# Substitutions in a minibinder against a dinitrogenase iron-molybdenum cofactor biosynthesis domain-containing protein

Target, from the Chryseobacterium group (possibly one domain of the protein): MTKIIIPTNDRETIAIHIGRCLELAIYTLDKRNIIALEFAKRNHSQPDRKGATKKSGVDCGHQELIRLFADADQIMYYAMGKNLKKLLDQNSLPYQKVNSLYLTEIIKQFAKEI

Starting binder: SAAERRAEFHRLLGEVAAIEASFPPGDDVDRRFNREAVRLARLFPRTGDVALARREFEVFLAEEERRDRESQ

In silico complex, binder last:
Amino acid sequence: MTKIIIPTNDRETIAIHIGRCLELAIYTLDKRNIIALEFAKRNHSQPDRKGATKKSGVDCGHQELIRLFADADQIMYYAMGKNLKKLLDQNSLPYQKVNSLYLTEIIKQFAKEI
Amino acid sequence: SAAERRAEFHRLLGEVAAIEASFPPGDDVDRRFNREAVRLARLFPRTGDVALARREFEVFLAEEERRDRESQ
């Protein structure tokens, strides 16, 4: 089974900035078939303030995302900040840039390619 | 070319995301930026015009900046 995560604010389209996403769409695929779709809400609602080197606010939000991303086979994103990208690399979590905005198009394209 | 214009449009949406990140956090602001990105993504294929999409975003951004100043 394959676990695909797509950030979303409206359960229809990808959140254009993954670090600001309100929810994660979690697709479970068996081969090319979508067999489950779940939505995980984020507990953290306070992204970083501009100009702050505050470690706790940024780290808490990003660490929450890392936990929610656990065991993902792919994390789709439109835009991602450098700090989160480094954290994904450090945790050996896979990610893929997409240019489609609709969740259904993104997951269908992924399923075609596997 | 069309491929070059599509790439330029996606760079514009990357700018939209970066600008969203400069605003104070809030469910409403994040939803509005996301809705704007979708609106631009529906407009661009019909026109092929990145400059138009940019001008449309600038109108949206001016209103968001006004909201941000008023919330200060």

All structures and outcomes here are computational predictions, with no laboratory measurement behind them.

## 1. E to Y at position 20

The predicted affinity conferred by E to Y at position 20 trails that of the baseline, the starting binder. This helix 1 residue keeps its backbone hydrogen bond to target R20, and the tyrosine adds contact with target I16, H17 and R20. The contacts do not explain the loss, but show that touching more of the target need not help.

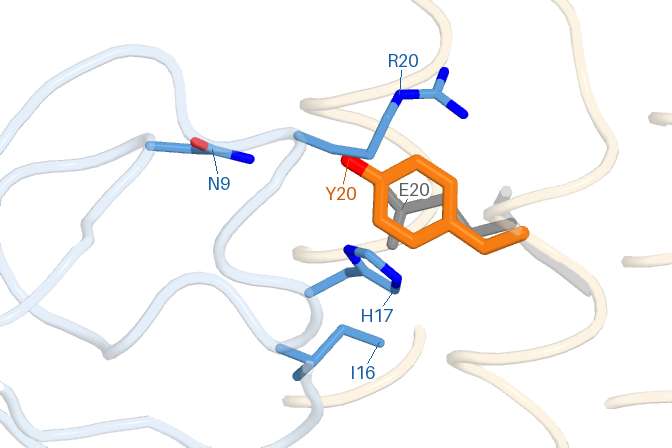
E to Y at position 20, with the old side chain in gray, the new one in orange and target N9, I16, H17 and R20 in blue. Here and below, any dashes link polar atoms that lie close in one sampled model; a bond that most other predictions lack is treated as absent in the text.

## 2. N to Y at position 34

With N to Y at position 34, the modelled interaction suffers greatly. Binder N34, in helix 2, hydrogen-bonds to target T13 and the backbone of target I14 and I16, whereas the variant cannot be placed reliably. A rigid ring probably cannot reproduce the amide's bonding in this loop.

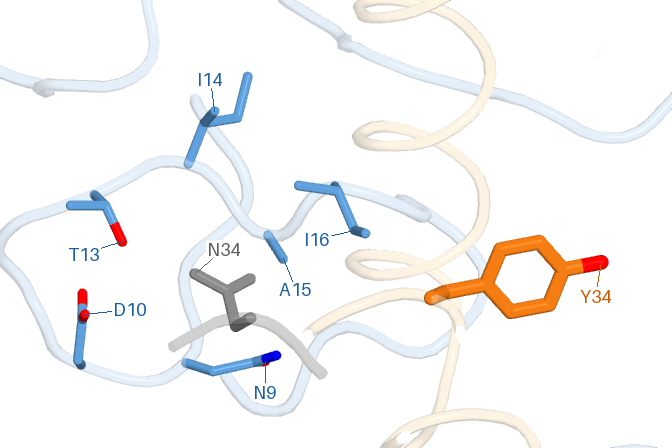
N to Y at position 34, overlaid on the baseline pose, with target N9, D10 and T13 to I16.

## 3. P to L at position 24

P to L at position 24 is predicted to reduce binding sharply. This binder loop residue retains its backbone hydrogen bond to target R20 and newly touches target A52, so no lost bond accounts for the drop. The hydrophobic side chain may favor a less suitable loop arrangement.

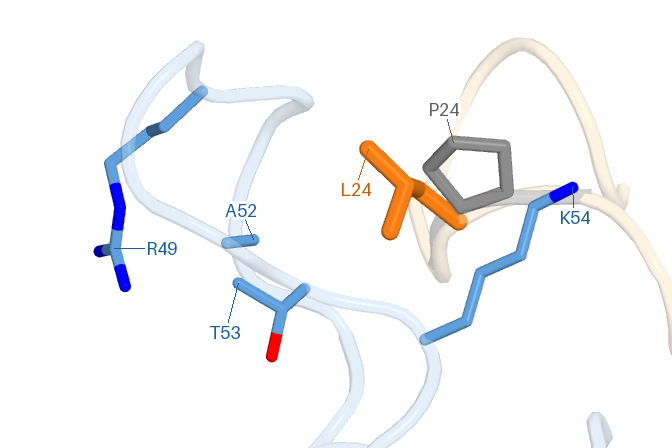
P to L at position 24, with the baseline binder overlaid on the variant's pose, and target R49, A52, T53 and K54.

## 4. D to W at position 27

The affinity computed for D to W at position 27 falls below the baseline's. Both side chains lie against target L22 from helix 2, and binder P25 gains contact with target R20. Although tryptophan seems a natural partner for leucine, it finds no additional partner, and the contacts leave the decline unexplained.

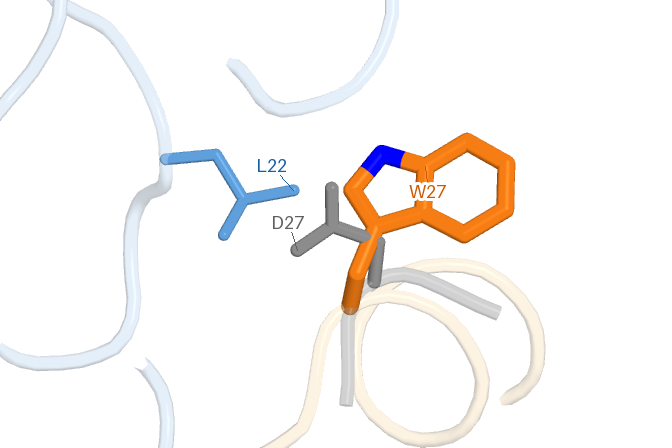
D to W at position 27, beside target L22.

## 5. A to M at position 17

The predicted interaction is much weaker with A to M at position 17. Binder A17, in helix 1, rests against target I16 and H17, and the methionine variant has no dependable pose. The helix probably approaches too closely here to admit a long side chain.

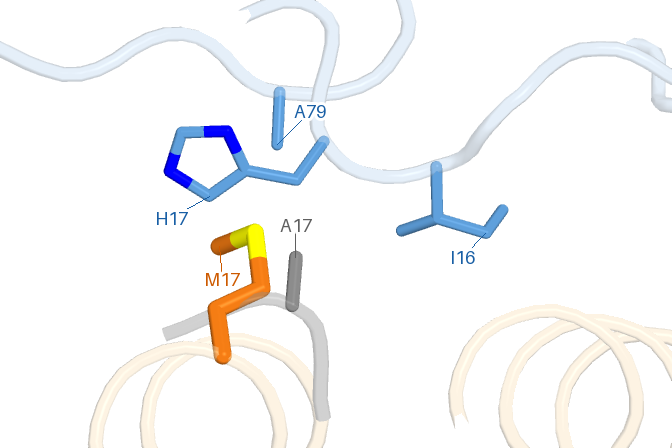
A to M at position 17, with target I16, H17 and A79.

## 6. P to Q at position 24

P to Q at position 24 leaves predicted binding about the same, and the baseline stands. The backbone hydrogen bond to target R20 persists. Binder E20 and P25 gain contact with that arginine, while binder N34 touches target N9 but loses its bond to the target I16 backbone. Proline thus appears dispensable, with polar glutamine tolerated where leucine is not.

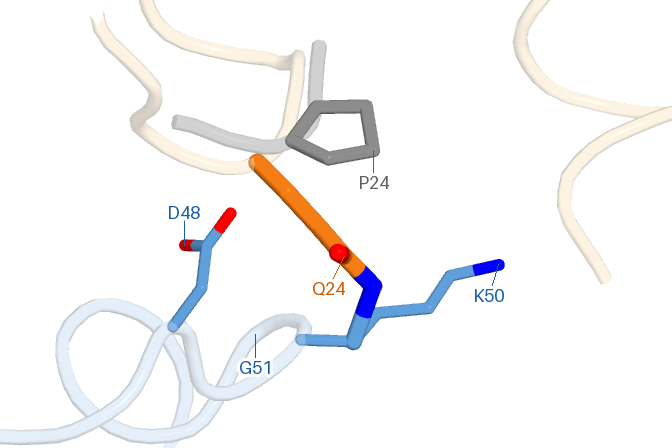
P to Q at position 24, with target D48, K50 and G51.

## 7. R to K at position 42

The expected affinity with R to K at position 42 roughly equals the baseline's, and the substitution is not kept. Either side chain only grazes target Y102 from helix 2. Preserving the positive charge at such a peripheral site plausibly changes little.

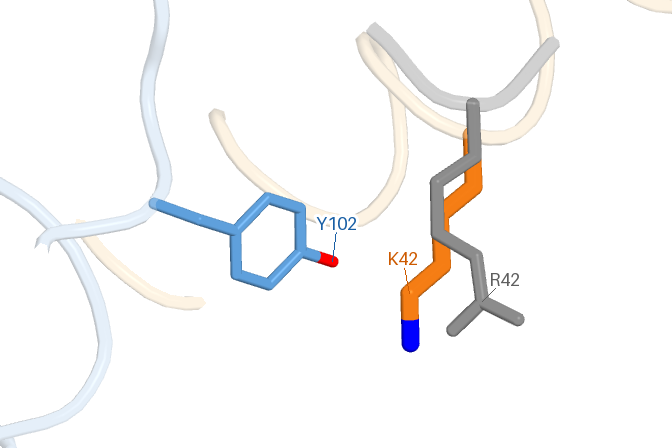
R to K at position 42, near target Y102.

## 8. D to L at position 68

The modelled interaction benefits from D to L at position 68, and this variant becomes the baseline. Neither residue, in helix 3, makes sustained contact with the target. Binder E20 gains contact with target R20, but it also does so in the neutral variants 6 and 7. The benefit may be indirect, since leucine favors a helix more than aspartate does.

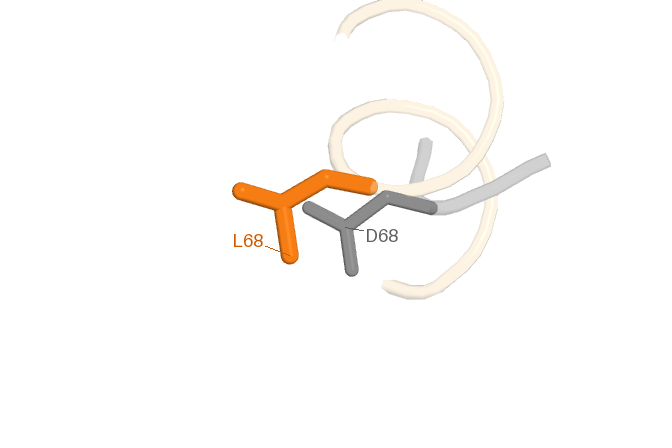
D to L at position 68, with no target residue near enough to show.

## 9. R to Y at position 31

R to Y at position 31 is predicted to weaken binding. In helix 2, the arginine lies against target L22, while the tyrosine contacts target D10 instead. The long, flexible arginine probably covers the leucine better, and its charge may better suit the nearby aspartate.

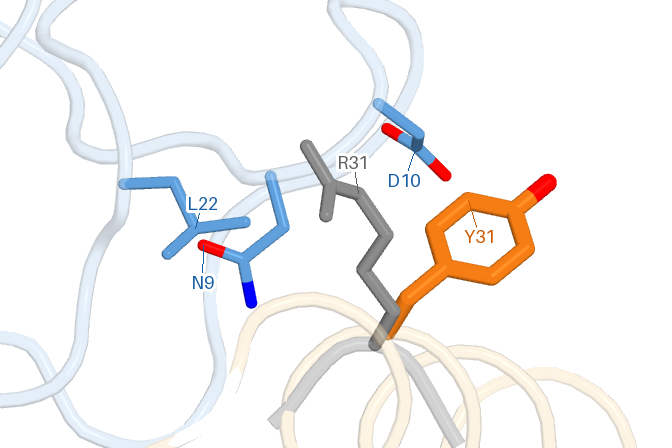
R to Y at position 31, with target N9, D10 and L22.

## 10. A to I at position 37

A to I at position 37 confers a lower computed affinity than the baseline. Both residues meet target I16 from helix 2. Elsewhere, binder H10 gains a bond to the target N99 backbone and binder L13 reaches target L101, but the binder loses contacts from E20 to target R20 and D27 to target L22, along with the N34 hydrogen bond to target N9. The branched side chain may tilt the binder toward one side of the site.

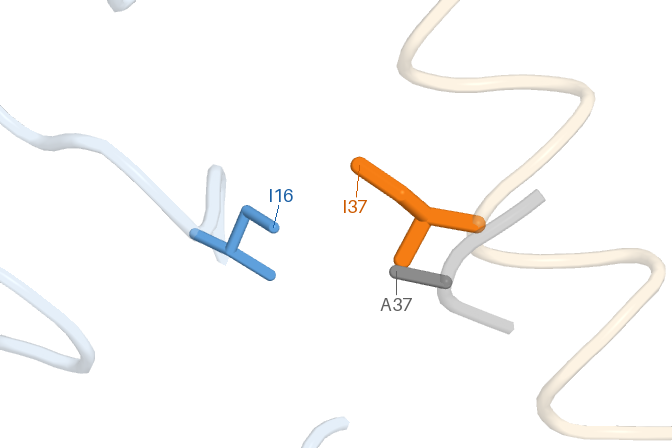
A to I at position 37, against target I16.

## 11. H to Y at position 10

The predicted interaction suffers badly with H to Y at position 10. In helix 1, the histidine hydrogen-bonds to target Y78 and touches target N99. Tyrosine contacts both but forms no such bond, and binder N34 also loses its bond to target N9. The placement of the histidine's ring nitrogens probably matters more than aromatic surface.

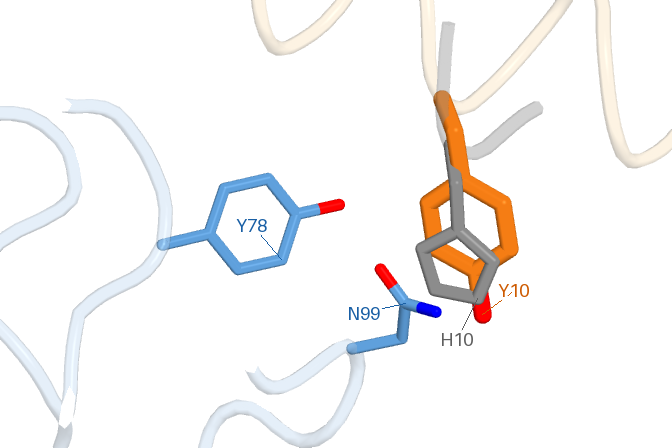
H to Y at position 10, with target Y78 and N99.

## 12. A to L at position 17

Predicted binding drops steeply with A to L at position 17. The alanine's fit against target I16 and H17 gives way to an uncertain placement of the binder. As with methionine, hydrophobicity apparently cannot compensate for excess volume.

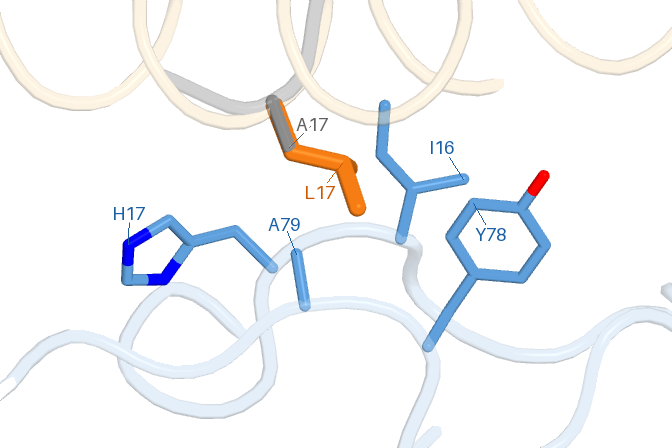
A to L at position 17, overlaid on the baseline pose, with target I16, H17, Y78 and A79.

## 13. D to G at position 30

With D to G at position 30, expected affinity trails the baseline's. The helix 2 aspartate lies against target R20 and forms a salt bridge with it, while glycine offers only a backbone hydrogen bond to target N9. Binder E20 also loses its side-on contact with that arginine. The missing charge pair is the likely cause, although glycine may also loosen the helix.

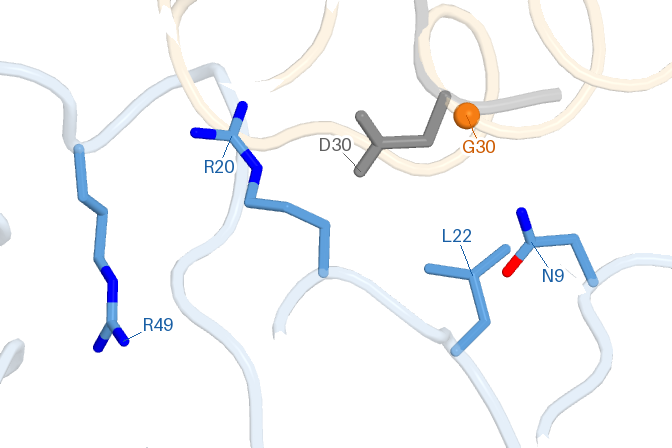
D to G at position 30, with target N9, R20, L22 and R49.

## 14. L to Y at position 13

The computed interaction deteriorates greatly with L to Y at position 13. Binder L13, in helix 1, makes a hydrophobic contact with target Y78, and the variant yields no trustworthy complex. The larger, more rigid tyrosine probably does not fit beside the target's ring.

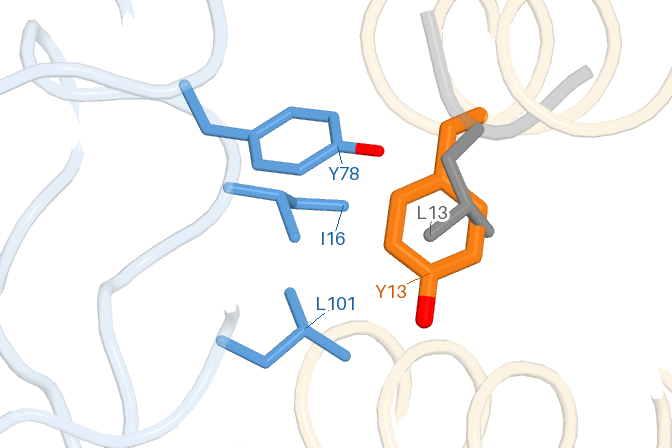
L to Y at position 13, with target I16, Y78 and L101.

## 15. A to V at position 17

A to V at position 17 is predicted to reduce binding severely. The binder again lacks a reliable pose once the alanine facing target I16 and H17 is replaced. Valine adds only two methyl groups, which suggests very little spare room, and its branching is also less favorable in a helix.

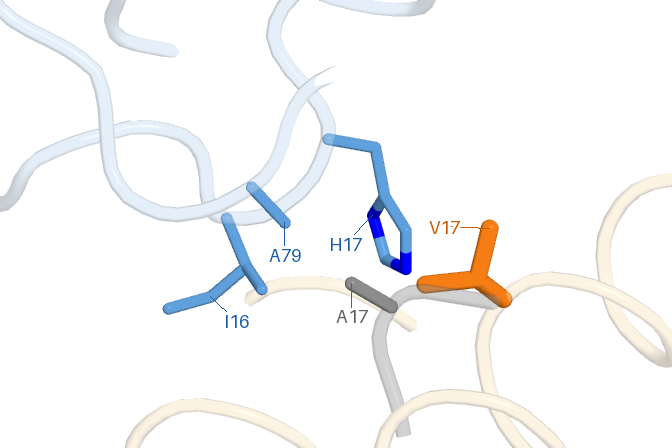
A to V at position 17, with target I16, H17 and A79.

## 16. N to Q at position 34

The predicted affinity conferred by N to Q at position 34 exceeds the baseline's, and the substitution is carried forward. In the baseline, the asparagine hydrogen-bonds to target N9, T13 and the I16 backbone. Glutamine keeps the T13 and I16 bonds, adds one to the target I14 backbone, and rests against target N9 and A15. The backbone of binder D30 now bonds to target N9. Unlike tyrosine, glutamine preserves the amide, and its extra reach probably seats that group better in the loop.

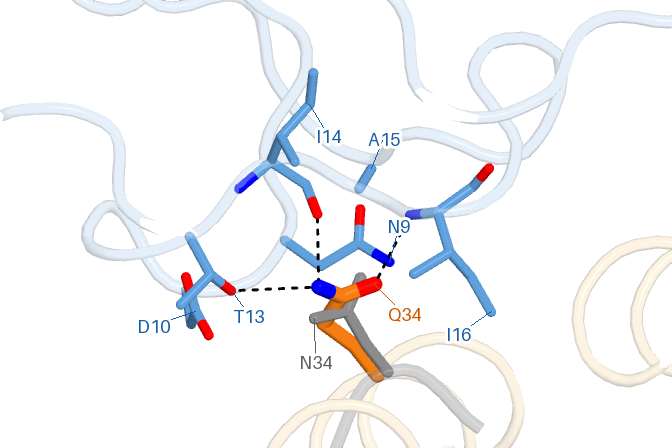
N to Q at position 34, with target N9, D10 and T13 to I16.

## 17. A to M at position 17

The modelled interaction suffers heavily when A to M at position 17 is applied to the current baseline. As in variant 5, replacing the alanine beside target I16 and H17 leaves no credible pose. Binder Q34 and L68 evidently do not relieve the presumed crowding.

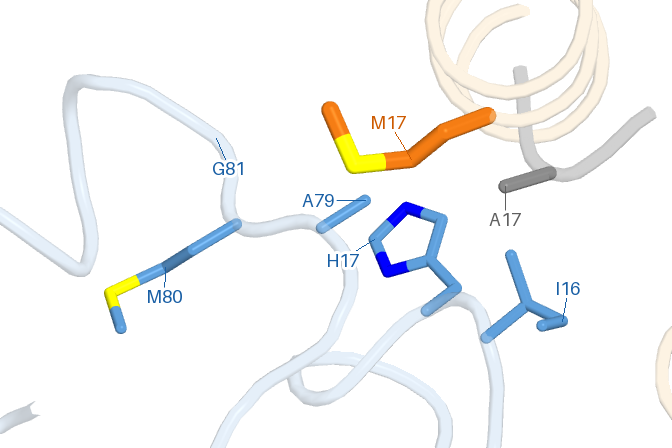
A to M at position 17, with target I16, H17, A79, M80 and G81.

## 18. A to E at position 21

A to E at position 21 lowers predicted binding. The helix 1 alanine touches target H17, and glutamate keeps this contact while adding a hydrogen bond to it. The contacts alone do not explain the result, though the bond may not repay the cost of drawing a charged group out of water.

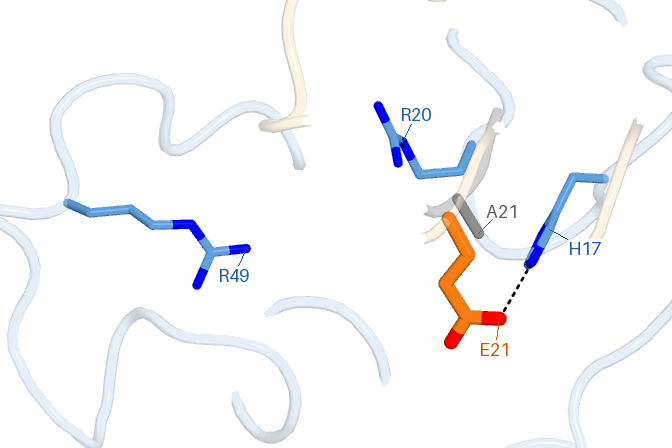
A to E at position 21, with target H17, R20 and R49.

## 19. E to Q at position 20

The affinity computed for E to Q at position 20 surpasses the baseline's, and the substitution is kept. Both residues lie against target R20 and hydrogen-bond to it through the backbone, while binder P25 shifts its contact from target P47 to R20. The glutamate forms no salt bridge, so a neutral amide of similar size may be easier to accommodate. The tyrosine result suggests that shape matters as well as charge.

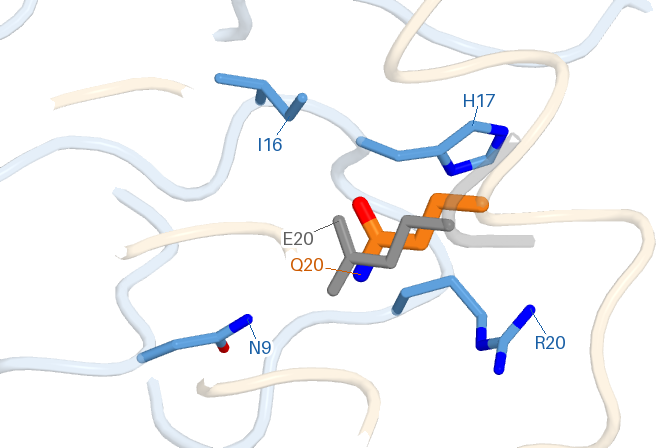
E to Q at position 20, with target N9, I16, H17 and R20.

## Final design and interface preferences

The best design combines D to L at position 68, N to Q at position 34 and E to Q at position 20. Its interface is confidently modelled, and its predicted binding is far better than that of the starting binder.

Final binder: SAAERRAEFHRLLGEVAAIQASFPPGDDVDRRFQREAVRLARLFPRTGDVALARREFEVFLAEEERRLRESQ

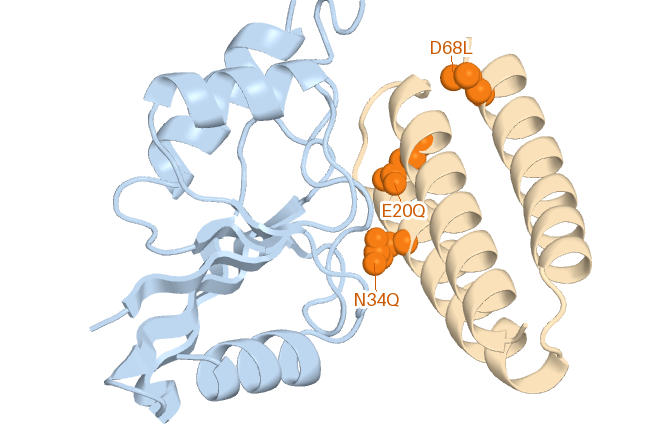
The final complex, with the target in pale blue, the binder in pale orange and the substituted side chains as orange spheres.

The predictions favor a close fit by binder helices 1 and 2. In helix 1, they favor histidine at position 10 to hydrogen-bond with target Y78, leucine at 13 against the same ring, and alanines at 17 and 21 beside target H17. In helix 2, they favor alanine at 37 against target I16, arginine at 31 against target L22, and glutamine at 34 to bond with target T13 and the I14 and I16 backbone. Binder V16 and V38 also contact the target but are untested.

Around target R20, the predictions favor a salt bridge from binder D30, neutral glutamine at binder position 20, and backbone hydrogen bonds from the end of helix 1 and the following loop. Away from the interface, leucine is preferred to aspartate at binder position 68.

The predictions disfavor enlarging binder positions 17 or 37, placing leucine at 24 or glutamate at 21, and removing the acid at 30. Every large aromatic residue introduced, at positions 10, 13, 20, 27, 31 and 34, lowers predicted binding, so this site appears to favor well-placed polar groups and compact hydrophobic side chains over added bulk.